Side-chain substitutions in a minibinder against Imm1

The target was the immunity protein Imm1 from Thauera, or possibly one domain of it.

Target sequence: MVFKFILALLTNDVLASFLMKWNVQWSDWNSVFERNVATSNEAFTLLDEVRDTAKIPAIVEFFNHEGVSLGIGIGREKTVLTFQKSNDPPYFISIGESNSSGTTTFCYGTEESEYLERNLVDLDSGFRAVQEFLLSGEMPRTLQWEML

The starting design was a helical minibinder of 93 residues.

Starting sequence: MSEEERKAEKAEIALFILLNILLRIARRNGGKIPEGFREMGEKFLEFYGENIPEELIEAAREAGEAESDLEAVEVLLEAVKEYRARKRAERRR

A model of the two together, with the target as the first chain:
């Protein structure tokens, strides 16, 4: 009885993680790439793979089946994040601490897109936001956001 | 950068996001844009319409004359890409 109860608690946590499946997309100039991940470990393994193998820095987007999504820029020292509550507008972007008017680029939708440096956050903050999003499915509270 | 220019830039980015969402859905749905496309457009205008550069509004009207919704999305996406390329060139001067 106790053994089965302990197994139920452990498998319940594993089952919840498995049920939080995310479709993940990114691109380069020519192709759109797609993967499915079920756990935070799988998600961060994939982000490392993209960092190591992508031909250009890219926005990696995590979608659920309802169109809730978080995007994170991978391949540079700093990152940018985007969020949507659904496929419908409005859309949101992270706010960083830079006052710079400069830009950087990440590939999105097979186009190298410019993002304002004032919207960039450090990579560790971006990864914490991804971890929060994968657990909750909600806008990460550890970042500041503005509506696009 | 002025507040007006910042709002226009945000609207441009939001439009690019919307069009990429529509293409993603179409890729997964046999090339078909969802029936809610027009409602998405109405919500987009509610949030961003005052700030969309006039050139892109006109491009959207022209794209709406396409024979299919997918073609309209593709035409508008190309116009947005051209607009963005020009804005990049202007920032480098």
């Amino acid at each position: 009885m106790v053994f089965k109860f302990i197994l139920a608690l452990l498998t319940n946590d594993v089952l919840a993680s498995f049920l939080m499946k995310w479709n993940v997309q990114w691109s380069d100039w020519n192709s759109v790439f797609e993967r499915n991940v079920a756990t935070s470990n799988e998600a961060f393994t994939l982000l490392d793979e993209v960092r190591d193998t992508a031909k250009i820095p890219a926005i990696v987007e995590f979608f659920n089946h309802e169109g809730v999504s978080l995007g994170i820029g991978i391949g540079r020292e700093k990152t940018v994040l985007t969020f949507q509550k659904s496929n419908d507008p409005p859309y949101f972007i992270s706010i960083g601490e830079s006052n710079s008017s400069g830009t950087t680029t990440f590939c999105y939708g097979t186009e190298e897109s410019e993002y304002l440096e004032r919207n960039l956050v450090d990579l560790d903050s971006g990864f914490r936001a991804v971890q929060e999003f994968l657990l909750s499915g909600e806008m990460p509270r550890t970042l500041q956001w503005e509506m696009l | 950068m002025s507040e007006e220019e910042r709002k226009a830039e945000k609207a441009e980015i939001a439009l690019f996001i919307l069009l990429n969402i529509l293409l993603r859905i179409a890729r997964r749905n046999g090339g078909k844009i969802p029936e809610g496309f027009r409602e998405m457009g109405e919500k987009f205008l509610e949030f961003y319409g005052e700030n969309i550069p006039e050139e892109l509004i006109e491009a959207a009207r022209e794209a709406g004359e396409a024979e299919s919704d997918l073609e309209a999305v593709e035409v508008l996406l190309e116009a947005v890409k051209e607009y963005r390329a020009r804005k990049r060139a202007e920032r480098r001067r």

The site on the target consisted of strands and adjoining loops. The strands presented aromatic residues (Phe63, Tyr108, Tyr115), polar residues (Asn23, Gln25, Ser69, Gln84) and acidic residues (Glu34, Glu111, Glu114, Glu146). A loop from Ser86 to Tyr91, another at Gly109 and the terminal Leu148 completed the surface. The binder faced it with helices 1, 2 and 4.

All structures and binding outcomes described here were computed, and none was measured. In each round, a script made substitutions in the current lead, the best design up to that point, and the variant was compared with that lead.

Round 1. When it came to isoleucine 21 to arginine, in helix 1, predicted binding stayed about where it was. The isoleucine had rested against the target's Asn87 and Tyr91. The arginine left Tyr91, reached Phe63, and hydrogen-bonded to Ser69, Gln84, Asn87 and the backbones of Gly67 and Ser86. Elsewhere, binder Ala14 met target Tyr91, while binder Ile13 lost target Leu148. The new polar bonds brought no clear net gain, and the starting design remained the lead.

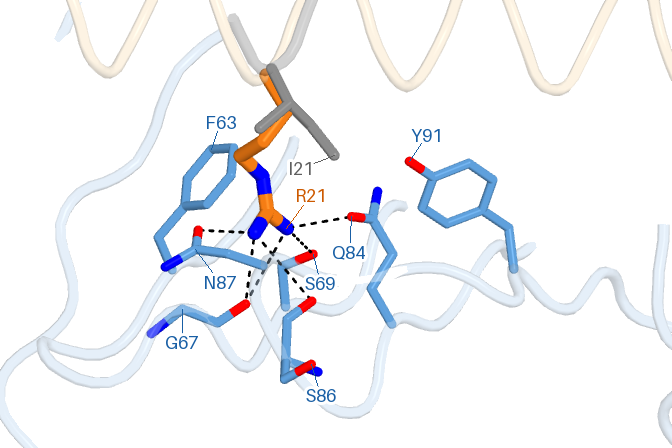
Isoleucine 21 to arginine, with the old side chain in gray, the new one in orange, and target residues including Ser69, Gln84, Asn87 and Tyr91 in blue. Only one of the repeated predictions is pictured each time, with dashes for its possible hydrogen bonds; some don't hold up in repeat predictions, and the text doesn't count them.

Round 2. Checked in silico, isoleucine 17 to threonine together with arginine 24 to leucine looked like a large downgrade. In the lead, these helix 1 residues lay against the target's Tyr91 and Tyr108 (position 17) and Gln25 and Phe63 (position 24). The variant could not be placed reliably on the target. Reduced hydrophobic bulk at 17 or the loss of a long, charged side chain at 24 could each have been responsible.

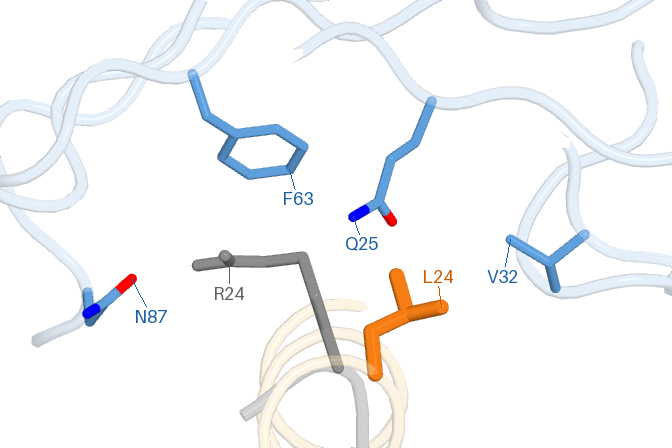
Arginine 24 to leucine, overlaid on the lead's pose, with target Gln25, Val32, Phe63 and Asn87.

Round 3. The binder with isoleucine 21 to tyrosine was predicted to underperform the current lead by a wide margin. No dependable binding mode emerged to replace the isoleucine's fit against target Asn87 and Tyr91. Since the long but flexible arginine had been accommodated, the difficulty may have been the width and rigidity of the aromatic ring.

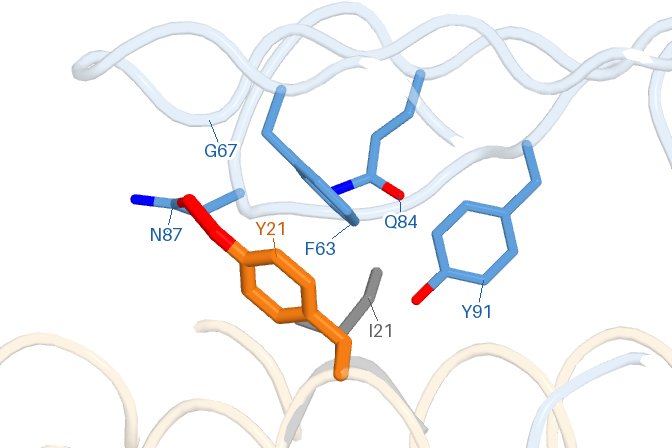
Isoleucine 21 to tyrosine, with target Phe63, Gly67, Gln84, Asn87 and Tyr91.

Round 4. Predicted affinity for the variant combining arginine 24 to valine and isoleucine 25 to leucine went down sharply, and its position on the target was uncertain. Binder Ile25 had only grazed target Asn87, whereas Arg24 had lain against target Gln25 and Phe63. The short valine was therefore the likelier cause, although the pair did not separate the two effects.

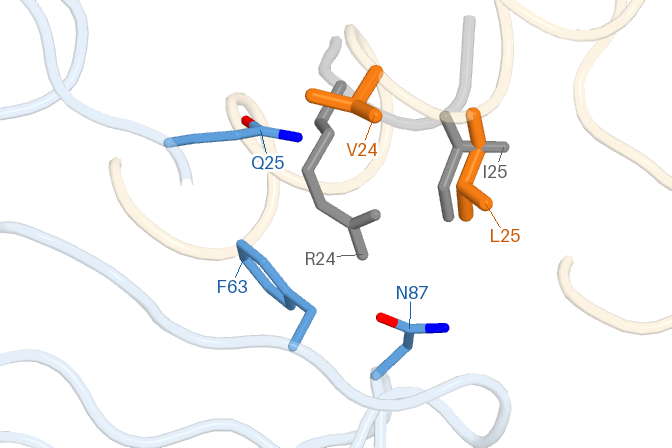
Arginine 24 to valine and isoleucine 25 to leucine, with target Gln25, Phe63 and Asn87.

Round 5. With isoleucine 13 to aspartate, in helix 1, predicted binding got much worse. The isoleucine had made a hydrophobic contact with the target's Leu148, and the variant yielded no trustworthy complex. A carboxylate is costly to strip of water and offers little to a leucine, which plausibly explained the loss.

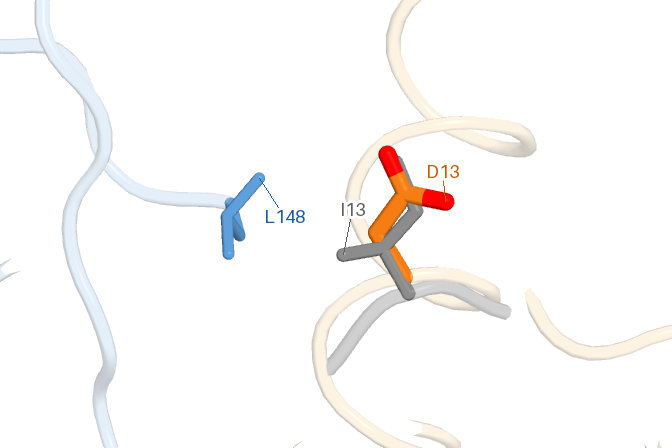
Isoleucine 13 to aspartate, overlaid on the lead's pose, with target Leu148.

Round 6. In the computed comparison, arginine 24 to glutamate looked like a major downgrade, with no settled binding mode. This change, made alone, showed that the position mattered in its own right. Glutamate shortened the side chain that had covered target Gln25 and Phe63, and it reversed the charge on a face of the binder that approached acidic residues such as target Glu34. Both effects may have contributed.

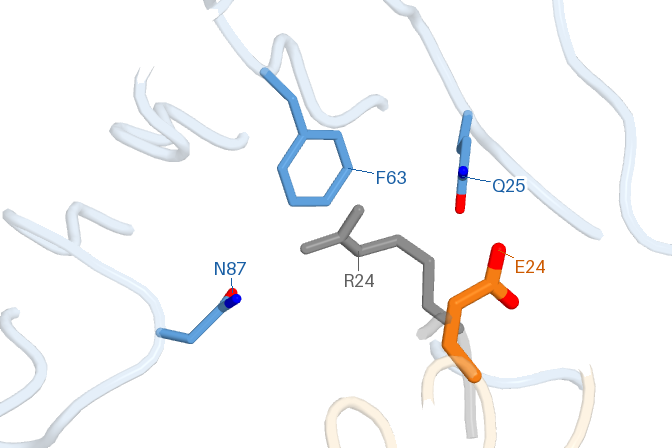
Arginine 24 to glutamate, with target Gln25, Phe63 and Asn87.

Round 7. The binder with phenylalanine 16 to histidine and leucine 19 to arginine, both in helix 1, was predicted to outbind the current lead. Phe16 had contacted the target's Tyr108 and Glu111; the histidine kept Tyr108 and exchanged Glu111 for Ser113. Leu19 had lacked a consistent partner, but the arginine formed a salt bridge with target Glu111 and a hydrogen bond to the Gly109 backbone. Binder Ile13 and Ile17 also gained target Tyr115 and Thr82, respectively, though binder Arg28 lost its salt bridge to target Glu34. The more polar pair appeared to suit this acidic stretch, but neither substitution could be credited alone. Both were carried forward.

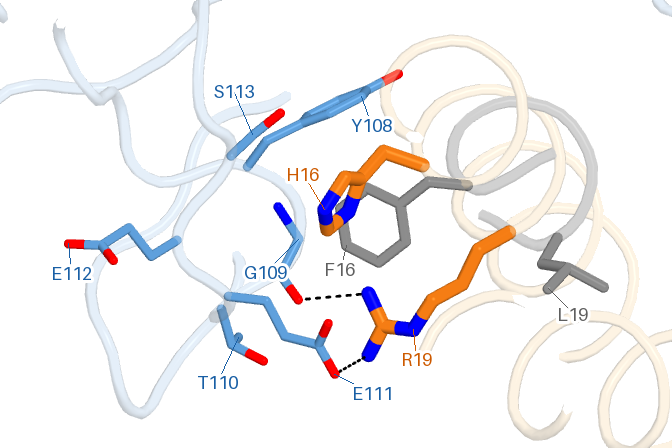
Phenylalanine 16 to histidine and leucine 19 to arginine, with target residues Tyr108 through Ser113.

Round 8. Predicted affinity for the variant with arginine 24 to proline and lysine 43 to phenylalanine fell steeply. In the new lead, Arg24 had a salt bridge to target Glu61 in addition to its Gln25 and Phe63 contacts, and Lys43 in helix 2 paired with target Asp88. The variant gave up both positive charges and could not be positioned with confidence. Proline may also have distorted helix 1, since it lacks a backbone amide hydrogen.

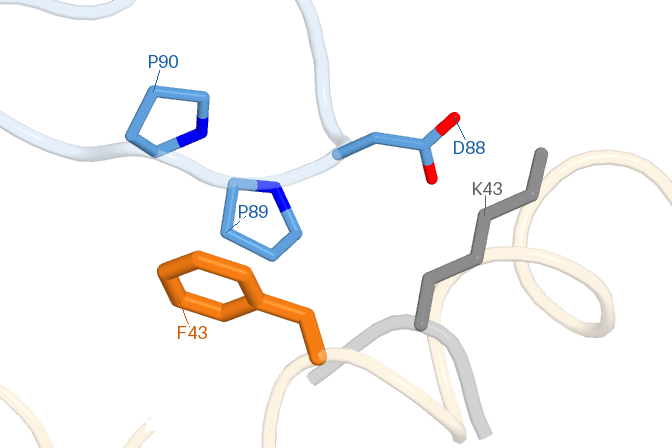
Lysine 43 to phenylalanine, overlaid on the lead's pose, with target Asp88, Pro89 and Pro90.

Round 9. As for arginine 84 to methionine, in helix 4, predicted binding was essentially unchanged. The arginine's salt bridge to target Glu114 disappeared, and the methionine found no regular partner. Contacts shifted along helix 1, where binder Arg19 lost its bridge to target Glu111 but bonded to the Tyr108 backbone, and binder Leu23 met target Gly109. The helix 4 ion pair appeared dispensable, and the lead was kept.

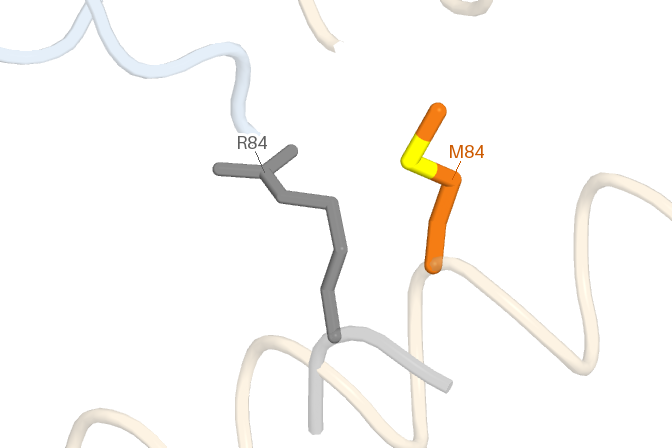
Arginine 84 to methionine, with the earlier binder overlaid on the new pose and no target residue near enough to be drawn.

Round 10. Checked in silico, tyrosine 48 to phenylalanine, in helix 2, looked like an even trade. The tyrosine had touched target Pro89, Tyr91 and Leu148 and hydrogen-bonded to the backbones of the latter two. The phenylalanine, lacking the hydroxyl, held no lasting contact, and binder Lys43 and Phe44 also let go of target Asp88 and Tyr91. The contacts did not explain why these losses cost so little. Tyr48 was retained.

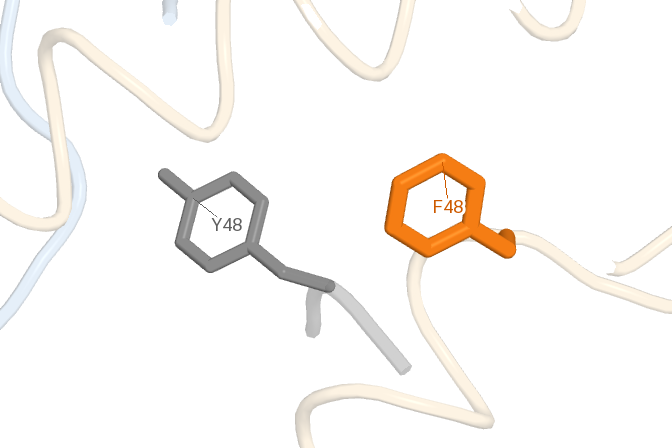
Tyrosine 48 to phenylalanine, with the earlier binder overlaid on the new pose and no target residue within drawing range.

Round 11. The binder with histidine 16 to phenylalanine and asparagine 20 to leucine was predicted to fall far short of the current lead. Both original residues had leaned on target Tyr108, and the histidine also on Ser113. No reliable complex was obtained. Removing hydrogen-bonding groups from adjacent turns of helix 1 may have suited the polar surroundings of Tyr108 poorly, but the share of each substitution was unresolved.

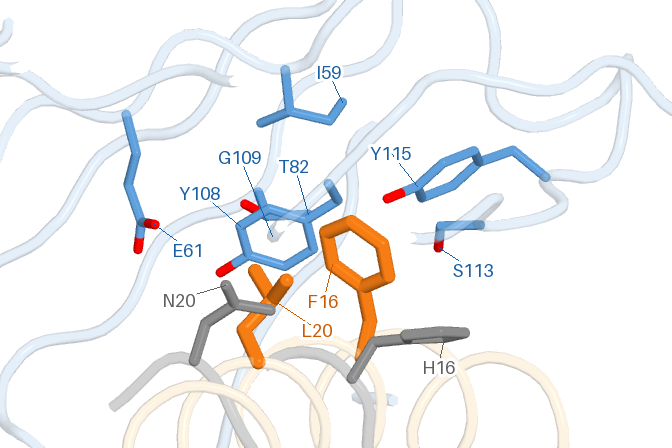
Histidine 16 to phenylalanine and asparagine 20 to leucine, overlaid on the lead's pose, with target residues including Tyr108, Gly109, Ser113 and Tyr115.

Round 12. Predicted affinity for the variant pairing arginine 24 to phenylalanine with lysine 43 to valine dropped heavily, leaving no well-defined placement. Neither new side chain could form the lead's salt bridges to target Glu61 and Asp88. An aromatic ring at 24 might have paired with target Phe63, but any such benefit did not rescue this combination.

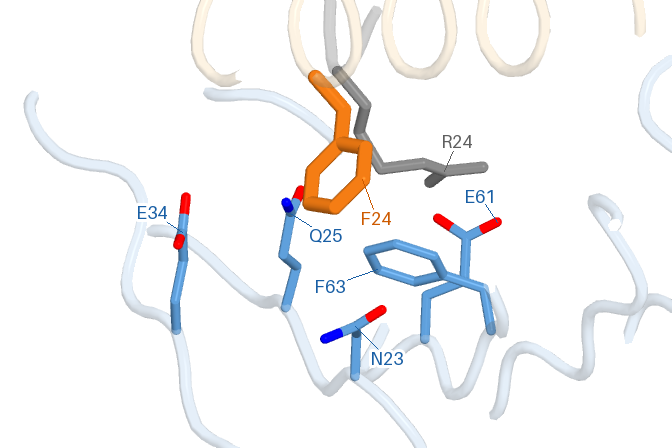
Arginine 24 to phenylalanine, overlaid on the lead's pose, with target Asn23, Gln25, Glu34, Glu61 and Phe63.

Round 13. When it came to isoleucine 21 to arginine, now alongside His16 and Arg19, predicted binding got better. The arginine again gave up the isoleucine's contact with target Tyr91, stayed against Asn87, and hydrogen-bonded to Ser69, Asn87 and the Gly67 and Ser86 backbones. Binder Arg24 traded its bridge to target Glu61 for hydrogen bonds to Asn23 and Gln25, and binder Ile17 gained target Gln84. The same substitution had been neutral in round 1, so its value apparently depended on the round 7 pair, perhaps through the seating of helix 1. This variant became the current lead.

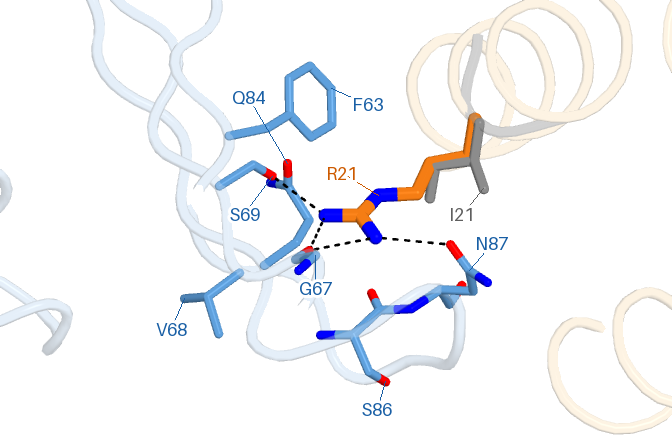
Isoleucine 21 to arginine, with target residues including Gly67, Ser69, Ser86 and Asn87.

Round 14. Modelled on this lead, arginine 84 to methionine looked like neither an upgrade nor a downgrade. The salt bridge to target Glu114 was lost, the methionine did not engage the target, and the other contacts held. As in round 9, the ion pair seemed to add little, possibly because water competed for it. The substitution was not adopted.

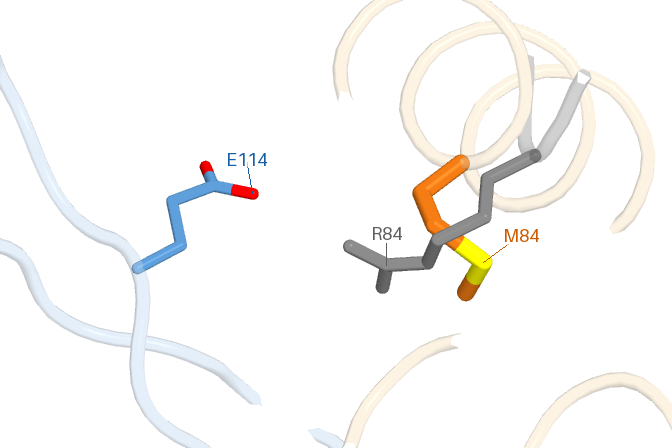
Arginine 84 to methionine, with target Glu114.

Round 15. The binder with isoleucine 13 to leucine was predicted to roughly match the current lead. The isoleucine had nestled among target Ile93, Tyr115 and Leu148, and the leucine kept the latter two. Nearby, binder Ile17 exchanged target Thr82 for Tyr108. Set against the aspartate of round 5, this suggested that hydrophobic character mattered more here than exact branching. Ile13 stayed.

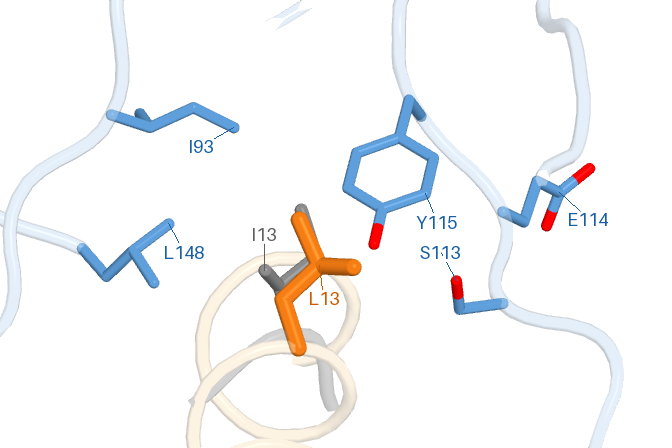
Isoleucine 13 to leucine, with target residues including Ile93, Tyr115 and Leu148.

Round 16. Predicted affinity for the lysine 10 to glutamate variant stayed about the same. This helix 1 lysine had formed a salt bridge with target Glu146 and a hydrogen bond to the Met147 backbone. The glutamate kept only the contact with Leu148 and put a negative charge beside Glu146. A like-charge approach between binder Glu12 and target Glu114 disappeared, which may have offset the cost. The lead did not change.

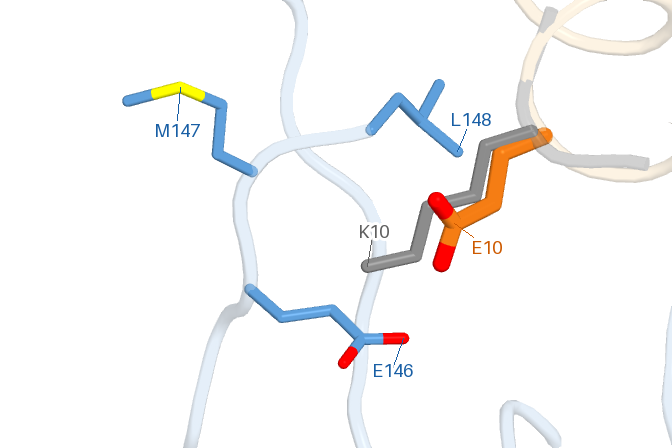
Lysine 10 to glutamate, with target Glu146, Met147 and Leu148.

Round 17. With histidine 16 to phenylalanine on its own, predicted binding got worse. The phenylalanine kept the histidine's contacts with target Tyr108 and Ser113 and added Glu111 and Glu112, but binder Asn20 lost its hydrogen bond to the target's Gly109 backbone. The added contacts put a nonpolar ring against acidic residues, probably a poorer match than the smaller, polar histidine. His16 was kept, and its benefit in this background was now shown separately.

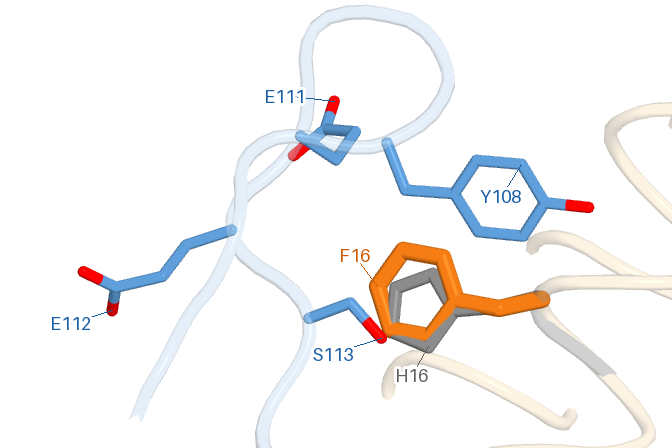
Histidine 16 to phenylalanine, with target Tyr108, Glu111, Glu112 and Ser113.

The best design overall was the lead from round 13, which carried phenylalanine 16 to histidine, leucine 19 to arginine and isoleucine 21 to arginine. It was predicted to bind far better than the starting design, and its interface was modelled with confidence.

Final sequence: MSEEERKAEKAEIALHILRNRLLRIARRNGGKIPEGFREMGEKFLEFYGENIPEELIEAAREAGEAESDLEAVEVLLEAVKEYRARKRAERRR

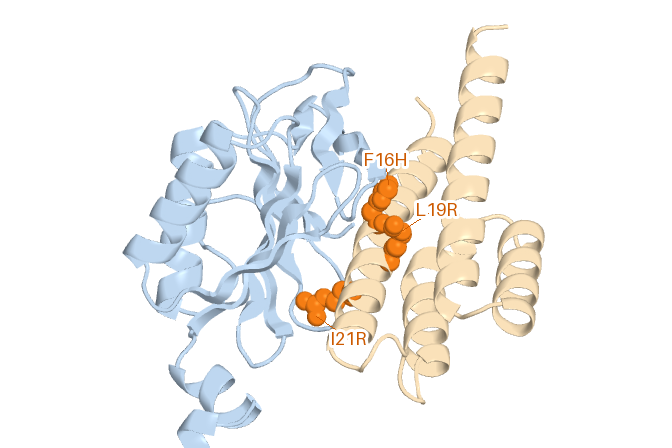
The whole final complex, with the target in pale blue, the binder in pale orange, and side chains that differ from the start as orange spheres.

Taken together, the predictions favored an interface carried by helix 1, with hydrophobic residues flanked by polar and basic ones. Binder position 13 called for an aliphatic side chain against target Tyr115 and Leu148, and Ile17 lay against target Tyr91, though it was never varied alone. Beside target Tyr108, histidine was preferred to phenylalanine at 16. The neighboring Arg19 and Asn20 bonded to the target's Gly109 backbone, and Arg19 also paired with Glu111, but neither was tested separately. With His16 and Arg19 in place, position 21 favored an arginine donating hydrogen bonds to target Gly67, Ser69, Ser86 and Asn87. Position 24 favored arginine over target Gln25 and Phe63, as every variant that replaced it fared much worse.

The predictions were tolerant at binder positions 10, 48 and 84, where salt bridges or hydrogen bonds could be removed at little cost. Lys43 was replaced only together with Arg24, so its importance remained open. The choices most clearly disfavored were an acidic residue at 13 or 24, tyrosine at 21, and a hydrophobic pair at 16 and 20.